The target is bacterial small ribosomal subunit protein bS20.

Target sequence: MANTKSAEKRARAARHARQRNVSVKSSFRTLTKRFDELLDQDPAQAERMLPSVLSALDQAAGRGVIHANTAARRKSRLAARLRARLAEGTTENGGS

Starting nanobody, numbered sequentially along the chain: EVQLVESGGGLVQAGGSLRLFCAASGFTVSDYNMAWLRQAPGKRREWVALILLGGLTDYADSVKDRFTISRDNAKNTVSLQMNSLKPEDTAIYFCARIPAWRIDLWGQGTQVTVSS

All structures and binding effects described here are computed, not measured.

## Round 1

Are the mutations G54P and L56G an upgrade on the starting design?

No, they are a large predicted downgrade, with no reliable bound pose. In the binder's CDR2, Gly54 only grazes target Pro51 and Leu54, while Leu56 rests against target Leu54, Lys75 and Ala79. Proline restricts the backbone and glycine removes a hydrophobic side chain, so either could hurt. The starting design remains the reference, which changes only when a variant improves on it.

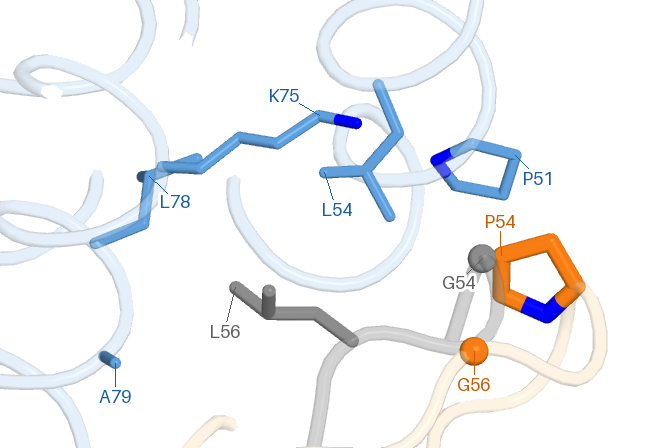
G54P and L56G near target Pro51, Leu54, Lys75 and Ala79, with old side chains gray, new ones orange and target residues blue. The close-ups each come from a single predicted structure, whose polar contacts are dashed; the discussion ignores those that don't recur across predictions.

## Round 2

Is there any binding benefit from L52F with W101F?

Yes, a predicted benefit. In CDR2, Phe52 keeps leucine's contacts with target Leu50 and Leu82 and also reaches Leu86. In CDR3, Phe101 gives up tryptophan's hydrogen bond to the target Pro43 backbone but still covers target Leu39, Pro43, Glu47, Leu82, Arg85 and Leu86. Fuller coverage of the leucines may explain the gain, though the mutations' shares are unknown. Both enter the reference.

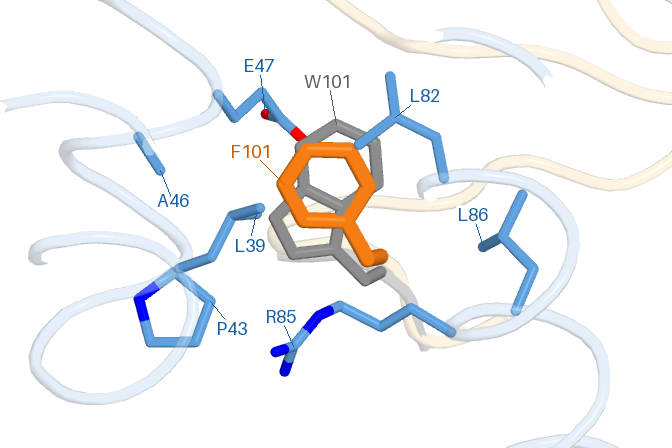
W101F among target Leu39, Pro43, Glu47, Leu82, Arg85 and Leu86.

## Round 3

Is the L56M, F101E variant a poorer binder than the reference?

Yes, it is predicted to be far poorer, and no dependable complex emerges. Glutamate replaces the binder's Phe101 ring with a negative charge beside target leucines and Glu47, a plausible clash of chemistry. Methionine may also fit less snugly than the binder's Leu56 against target Leu54, Lys75, Leu78 and Ala79.

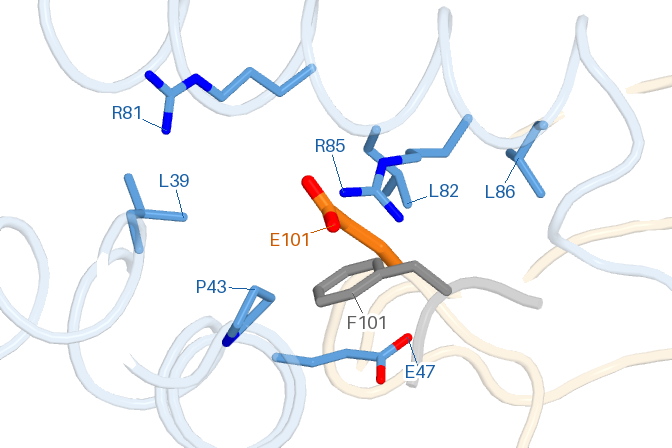
F101E beside target Leu39, Glu47, Leu82 and Arg85.

## Round 4

Are L53K and D58L expected to increase affinity?

No, a large decrease is expected, and the binder cannot be placed with confidence. In CDR2, Leu53 lies against target Glu47 and Pro51, while Asp58 touches target Ala79 and forms a salt bridge with Arg83. Leucine cannot make that bridge, and lysine offers a less hydrophobic surface to the proline.

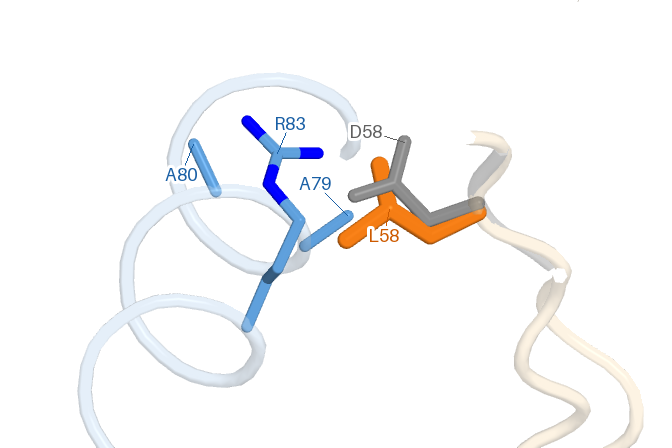
D58L near target Ala79, Ala80 and Arg83, overlaid on the earlier pose.

## Round 5

How should F52Y with L53P affect complex formation?

Complex formation is predicted to be disfavoured. The binder's Tyr52 still meets target Leu50 and Leu82 but loses Leu86, and its Pro53 keeps target Pro51 but loses Glu47. The binder's Leu50 also leaves target Arg83. A hydroxyl may sit poorly among leucines, and proline has less reach than leucine.

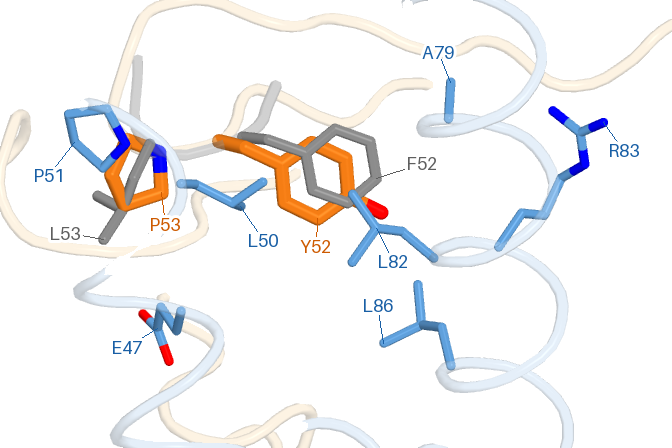
F52Y and L53P near target Glu47, Leu50, Pro51, Leu82 and Leu86.

## Round 6

Is D58M with A100M an upgrade?

No, a large downgrade is predicted. The binder's Met58 still touches target Ala79 and Arg83, but the salt bridge is gone. In CDR3, Met100 repeats alanine's packing on target Pro43 and Ala44 and its backbone hydrogen bond to Glu47. The binder's Phe101 trades target Arg85 for Ala46, and its Leu50 loses target Arg83. The missing charge pair may contribute, while the bulk at 100 finds no new partner.

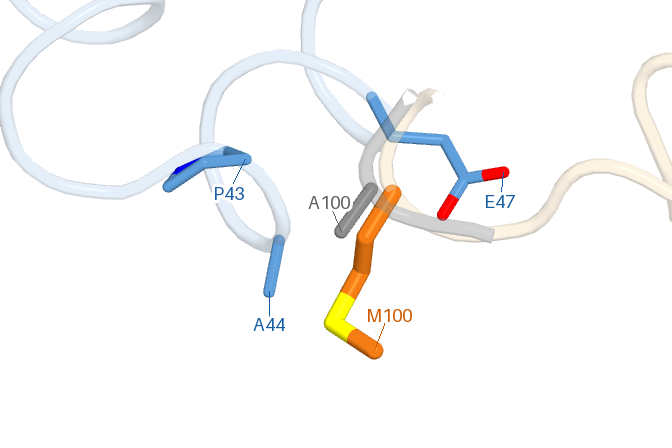
A100M beside target Pro43, Ala44 and Glu47.

## Round 7

Does F52L with L56M bring any binding benefit?

None, as the pair is predicted to be a major liability. The binder's Leu52 holds target Leu50 but loses Leu82 and Leu86, and its Met56 loses target Leu78 and Ala79. Although framework Trp47 gains target Arg83, the binder's Leu50 and Leu53 also shed contacts. The hydrophobic face of CDR2 appears to loosen broadly.

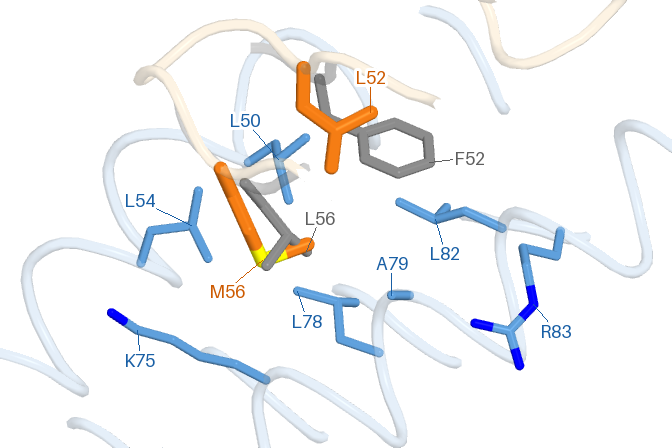
L56M and F52L near target Leu50, Leu54, Leu78, Ala79 and Leu82.

## Round 8

Does F52L with F101I make a poorer binder than the reference?

Yes, a much poorer one is predicted, without a trustworthy pose. The binder's Phe52 and Phe101 both contact target Leu82 and Leu86, and both give way to smaller aliphatic side chains. These may leave that shared surface underfilled, so hydrophobicity alone seems insufficient.

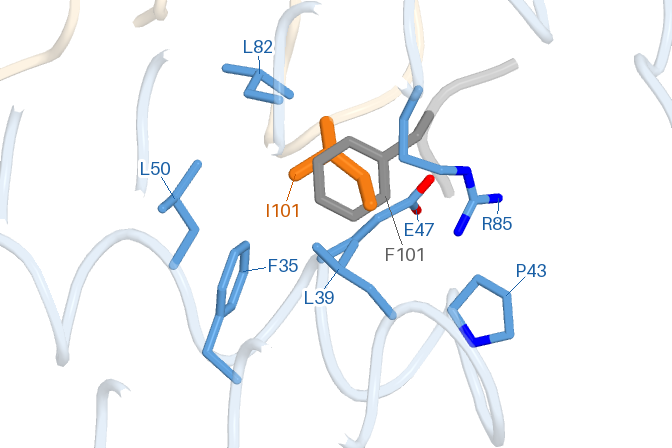
F101I among target Leu39, Pro43, Leu50 and Leu82.

## Round 9

Should P99Y and F101K increase affinity?

Yes, an increase is expected. In CDR3, Pro99 only brushes target Glu47, whereas Tyr99 settles against target Ala44. The binder's Lys101 gives up most of phenylalanine's packing, keeping target Pro43 and adding a backbone hydrogen bond to Glu47, while Asn33 in CDR1 loses its own bond to that glutamate. Positive charge may suit the acidic neighbour, but the contacts do not fully explain the gain. Both mutations are carried forward.

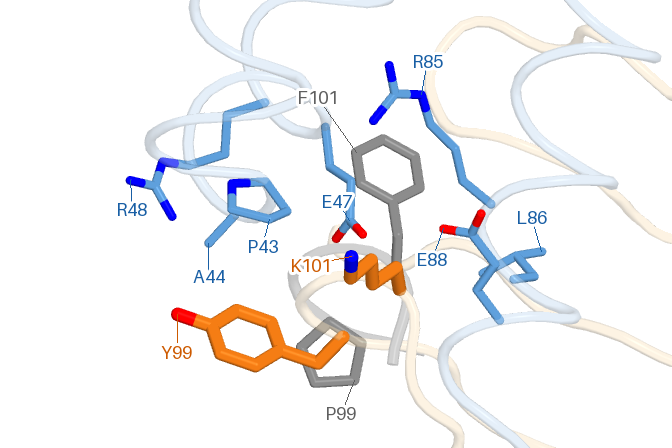
F101K and P99Y near target Pro43, Ala44, Glu47 and Arg85.

## Round 10

What do L50Q and R102A do to complex formation?

It is predicted to be strongly disfavoured, with no credible bound arrangement. The binder's Leu50, in CDR2, had packed against target Arg83 and Leu86, and its Arg102, in CDR3, against target Gly89. One site turns polar and the other loses a long, charged side chain, and this round cannot separate their effects.

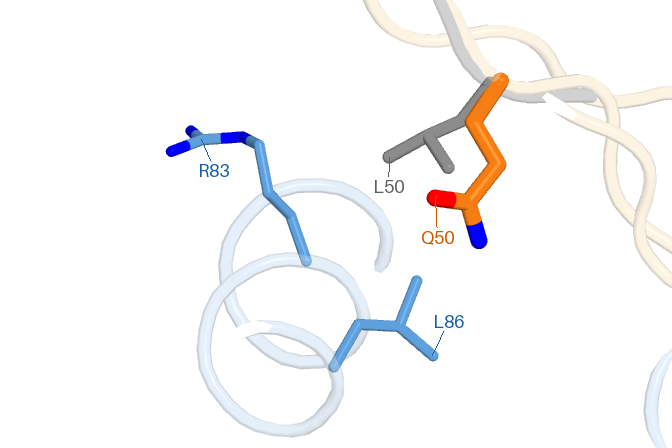
L50Q near target Arg83 and Leu86, overlaid on the earlier pose.

## Round 11

Is N33S with L50Q an upgrade?

Yes, a predicted upgrade, and both mutations join the reference. The binder's Gln50 exchanges leucine's packing for a hydrogen bond to the target Ala84 backbone. Its Ser33 makes no lasting contact, where asparagine had skimmed target Glu47.

The pose shifts: the binder's Leu37 gains target Leu86, its Phe52 gains Arg83 and its Ile98 moves from Leu86 to Ala84, while its Trp47 and Leu56 lose target Leu86 and Leu78, respectively. Since L50Q also appears in round 10, its effect seems to depend on the accompanying mutation.

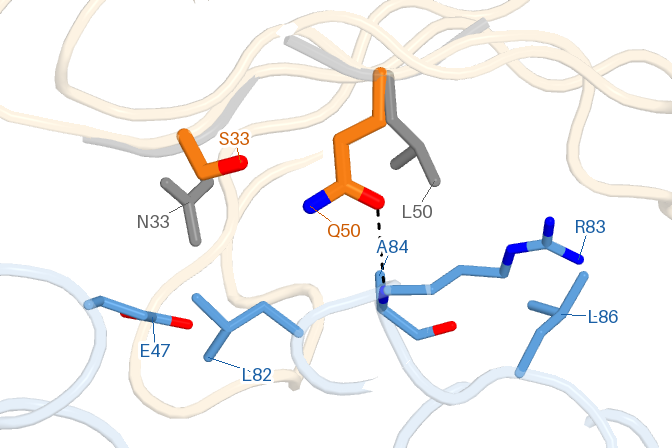
L50Q and N33S near target Glu47, Arg83, Ala84 and Leu86.

## Round 12

Is any binding benefit gained from F52E with K101D?

No, they are a severe predicted liability, leaving the pose unresolved. In the reference, the binder's Phe52 covers target Leu50, Ala79, Leu82 and Arg83. Its Lys101 packs on target Pro43 and Leu82 and hydrogen-bonds with Glu47 and the backbones of Arg81 and Arg85, despite Arg85's like charge. Glutamate probably resists burial among leucines, and aspartate is short and may repel target Glu47.

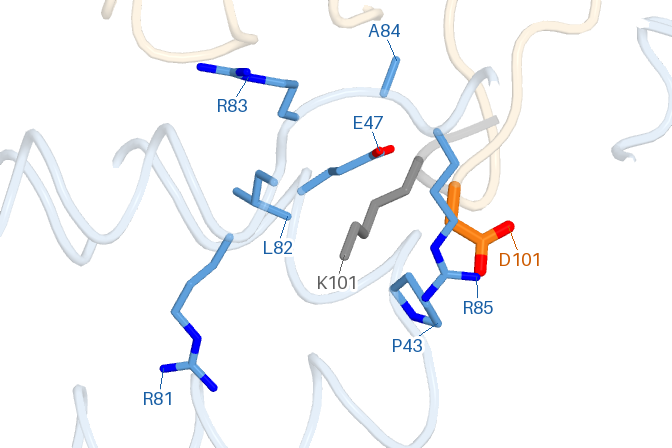
K101D near target Glu47, Arg81 and Arg85, overlaid on the earlier pose.

## Round 13

Is the Q50E, K101F variant a poorer binder than the reference?

Yes, it is predicted to be poorer. The binder's Glu50 lacks glutamine's hydrogen-bond donor, loses the target Ala84 backbone and scarcely reaches Leu86. Its Phe101 packs widely, including on target Leu39, Ala46 and Leu82, but makes none of lysine's hydrogen bonds. The pose shifts, returning the binder's Ile98 to target Leu86. Extra packing apparently does not repay the lost polar contacts.

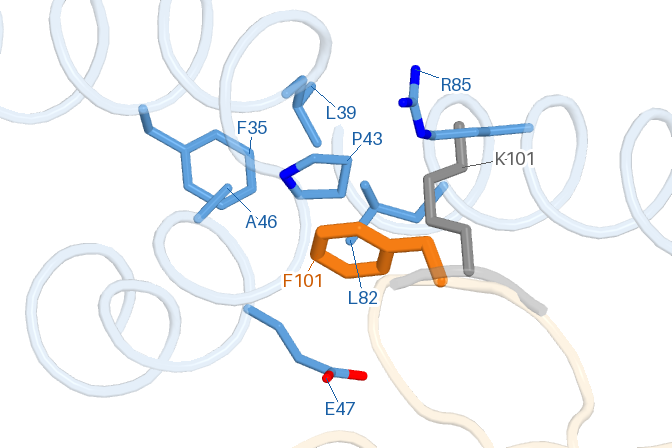
K101F among target Leu39, Pro43, Ala46, Glu47 and Leu82.

## Round 14

Are F52Y and Y99T expected to raise affinity?

No, a steep fall is expected, and the binding mode becomes uncertain. Tyrosine again adds a hydroxyl where the binder's Phe52 meets target Leu50 and Leu82, while threonine removes the Tyr99 ring that rests on target Ala44. Either change could be responsible.

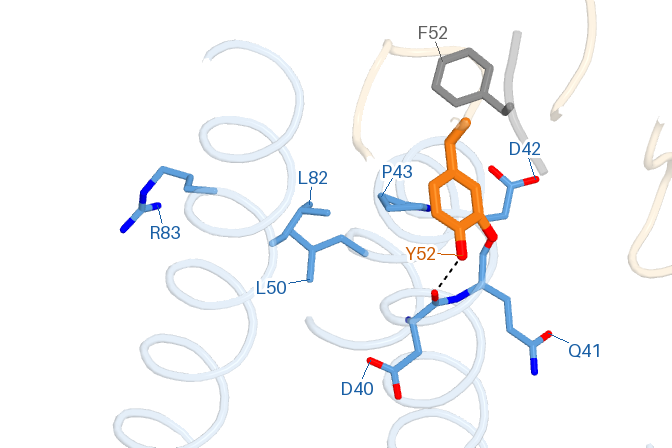
F52Y with target Pro43, Leu50, Leu82 and Arg83.

## Round 15

What is the outcome of F52M with K101F for complex formation?

It is predicted to be heavily disfavoured. The binder's Met52 keeps target Ala79 and Leu82 but loses Leu50 and Arg83, and its Phe101 again swaps hydrogen bonds for packing. As the pose shifts, the binder's Ser33 gains a hydrogen bond to target Glu47, but its Gln50 loses the one to target Ala84. Flexible methionine may be a weak substitute for a flat ring.

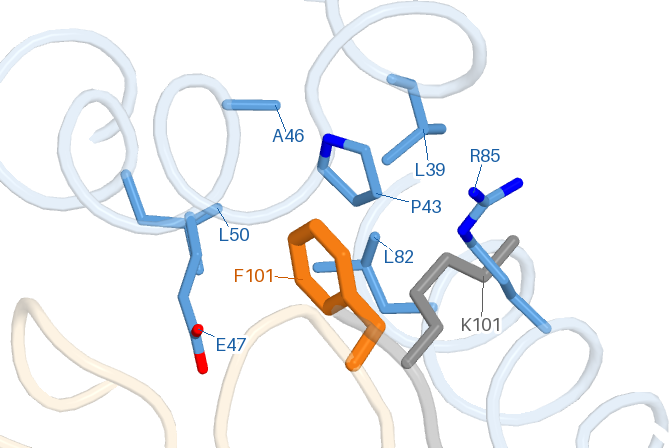
K101F near target Leu39, Pro43, Leu50, Leu82 and Arg85.

## Round 16

Is L53Y with A100S an upgrade?

No, it is a large predicted downgrade, with no convincing pose. The binder's Leu53 lies along target Glu47, Arg48 and Pro51, where tyrosine may be too bulky. Serine adds polarity where the binder's Ala100 touches target Ala44, and the existing hydrogen bond to target Glu47 needs only backbone.

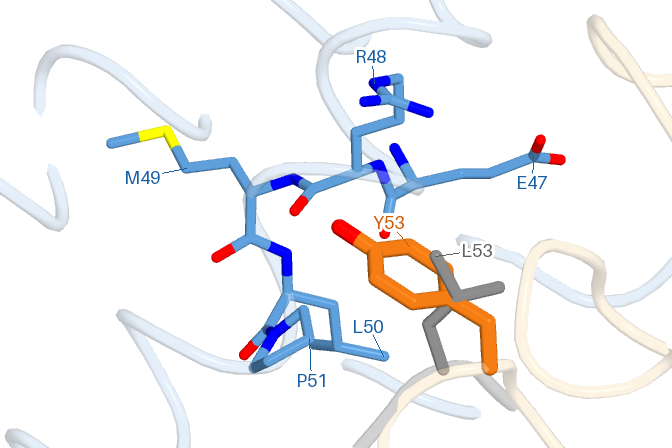
L53Y near target Glu47, Arg48 and Pro51, overlaid on the earlier pose.

## Round 17

Do L53W and I103K offer any binding benefit?

None is predicted: they are a major liability, and no reliable complex is modelled. Tryptophan may crowd the binder's Leu53 site beside target Pro51. In CDR3, Ile103 only grazes target Ala84, Arg85, Leu86 and Glu92, so its contacts say little about lysine's effect.

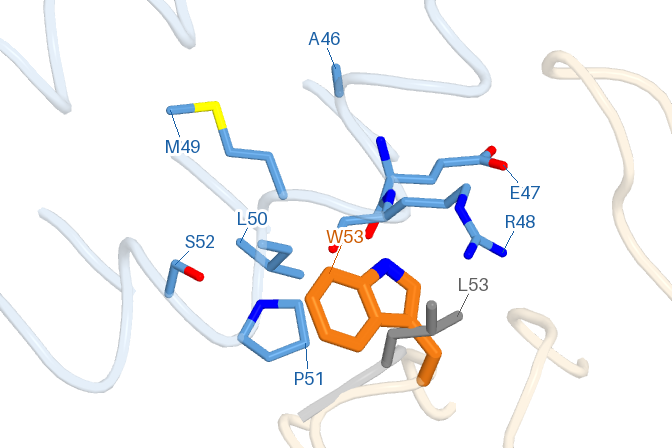
L53W near target Glu47, Arg48 and Pro51, overlaid on the earlier pose.

## Round 18

Is the L53V, A100F variant a poorer binder than the reference?

Yes, far poorer by prediction, again without a well-defined pose. Valine may be too short to match the binder's Leu53 along target Glu47, Arg48 and Pro51. Phenylalanine may be too large where the binder's Ala100 brings its backbone close to target Glu47.

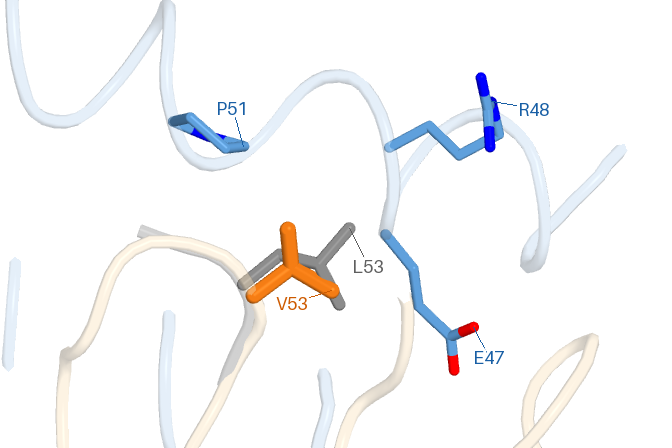
L53V near target Glu47, Arg48 and Pro51, overlaid on the earlier pose.

## What the target wants

The best design is the round 11 variant, which differs from the start by N33S, L50Q, L52F, P99Y and W101K. It is predicted to bind far better than the start, with a confidently modelled interface.

Final sequence: EVQLVESGGGLVQAGGSLRLFCAASGFTVSDYSMAWLRQAPGKRREWVAQIFLGGLTDYADSVKDRFTISRDNAKNTVSLQMNSLKPEDTAIYFCARIYAKRIDLWGQGTQVTVSS

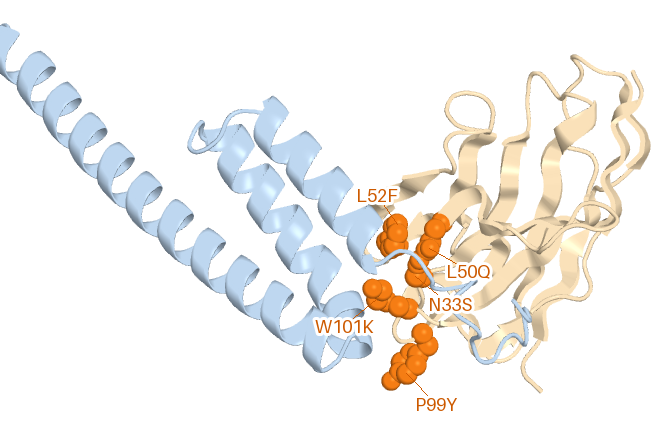
The final complex, with the target pale blue, the binder pale orange and the side chains that differ from the start as orange spheres.

Every round pairs two mutations, so preferences at single positions are inferences. In CDR2, the predictions favour phenylalanine at 52 over target Leu50, Ala79, Leu82 and Arg83, flanked by leucine at 53 on target Pro51 and leucine at 56 on target Leu54 and Ala79. Alongside Ser33, they favour a donor such as glutamine at 50 for the target Ala84 backbone. Asp58 is worth keeping, although its salt bridge is absent from the final model.

In CDR3, they favour tyrosine at 99 and a small alanine at 100 against target Ala44, with lysine at 101 reaching the target backbone near Arg81. Framework Leu37 and Trp106 cover target Leu86, and framework Trp47 meets target Arg83.

The predictions argue against acidic residues at binder positions 50, 52 and 101, a hydroxyl or smaller side chain at 52, added bulk at 100, and every replacement tried for the leucines at 53 and 56.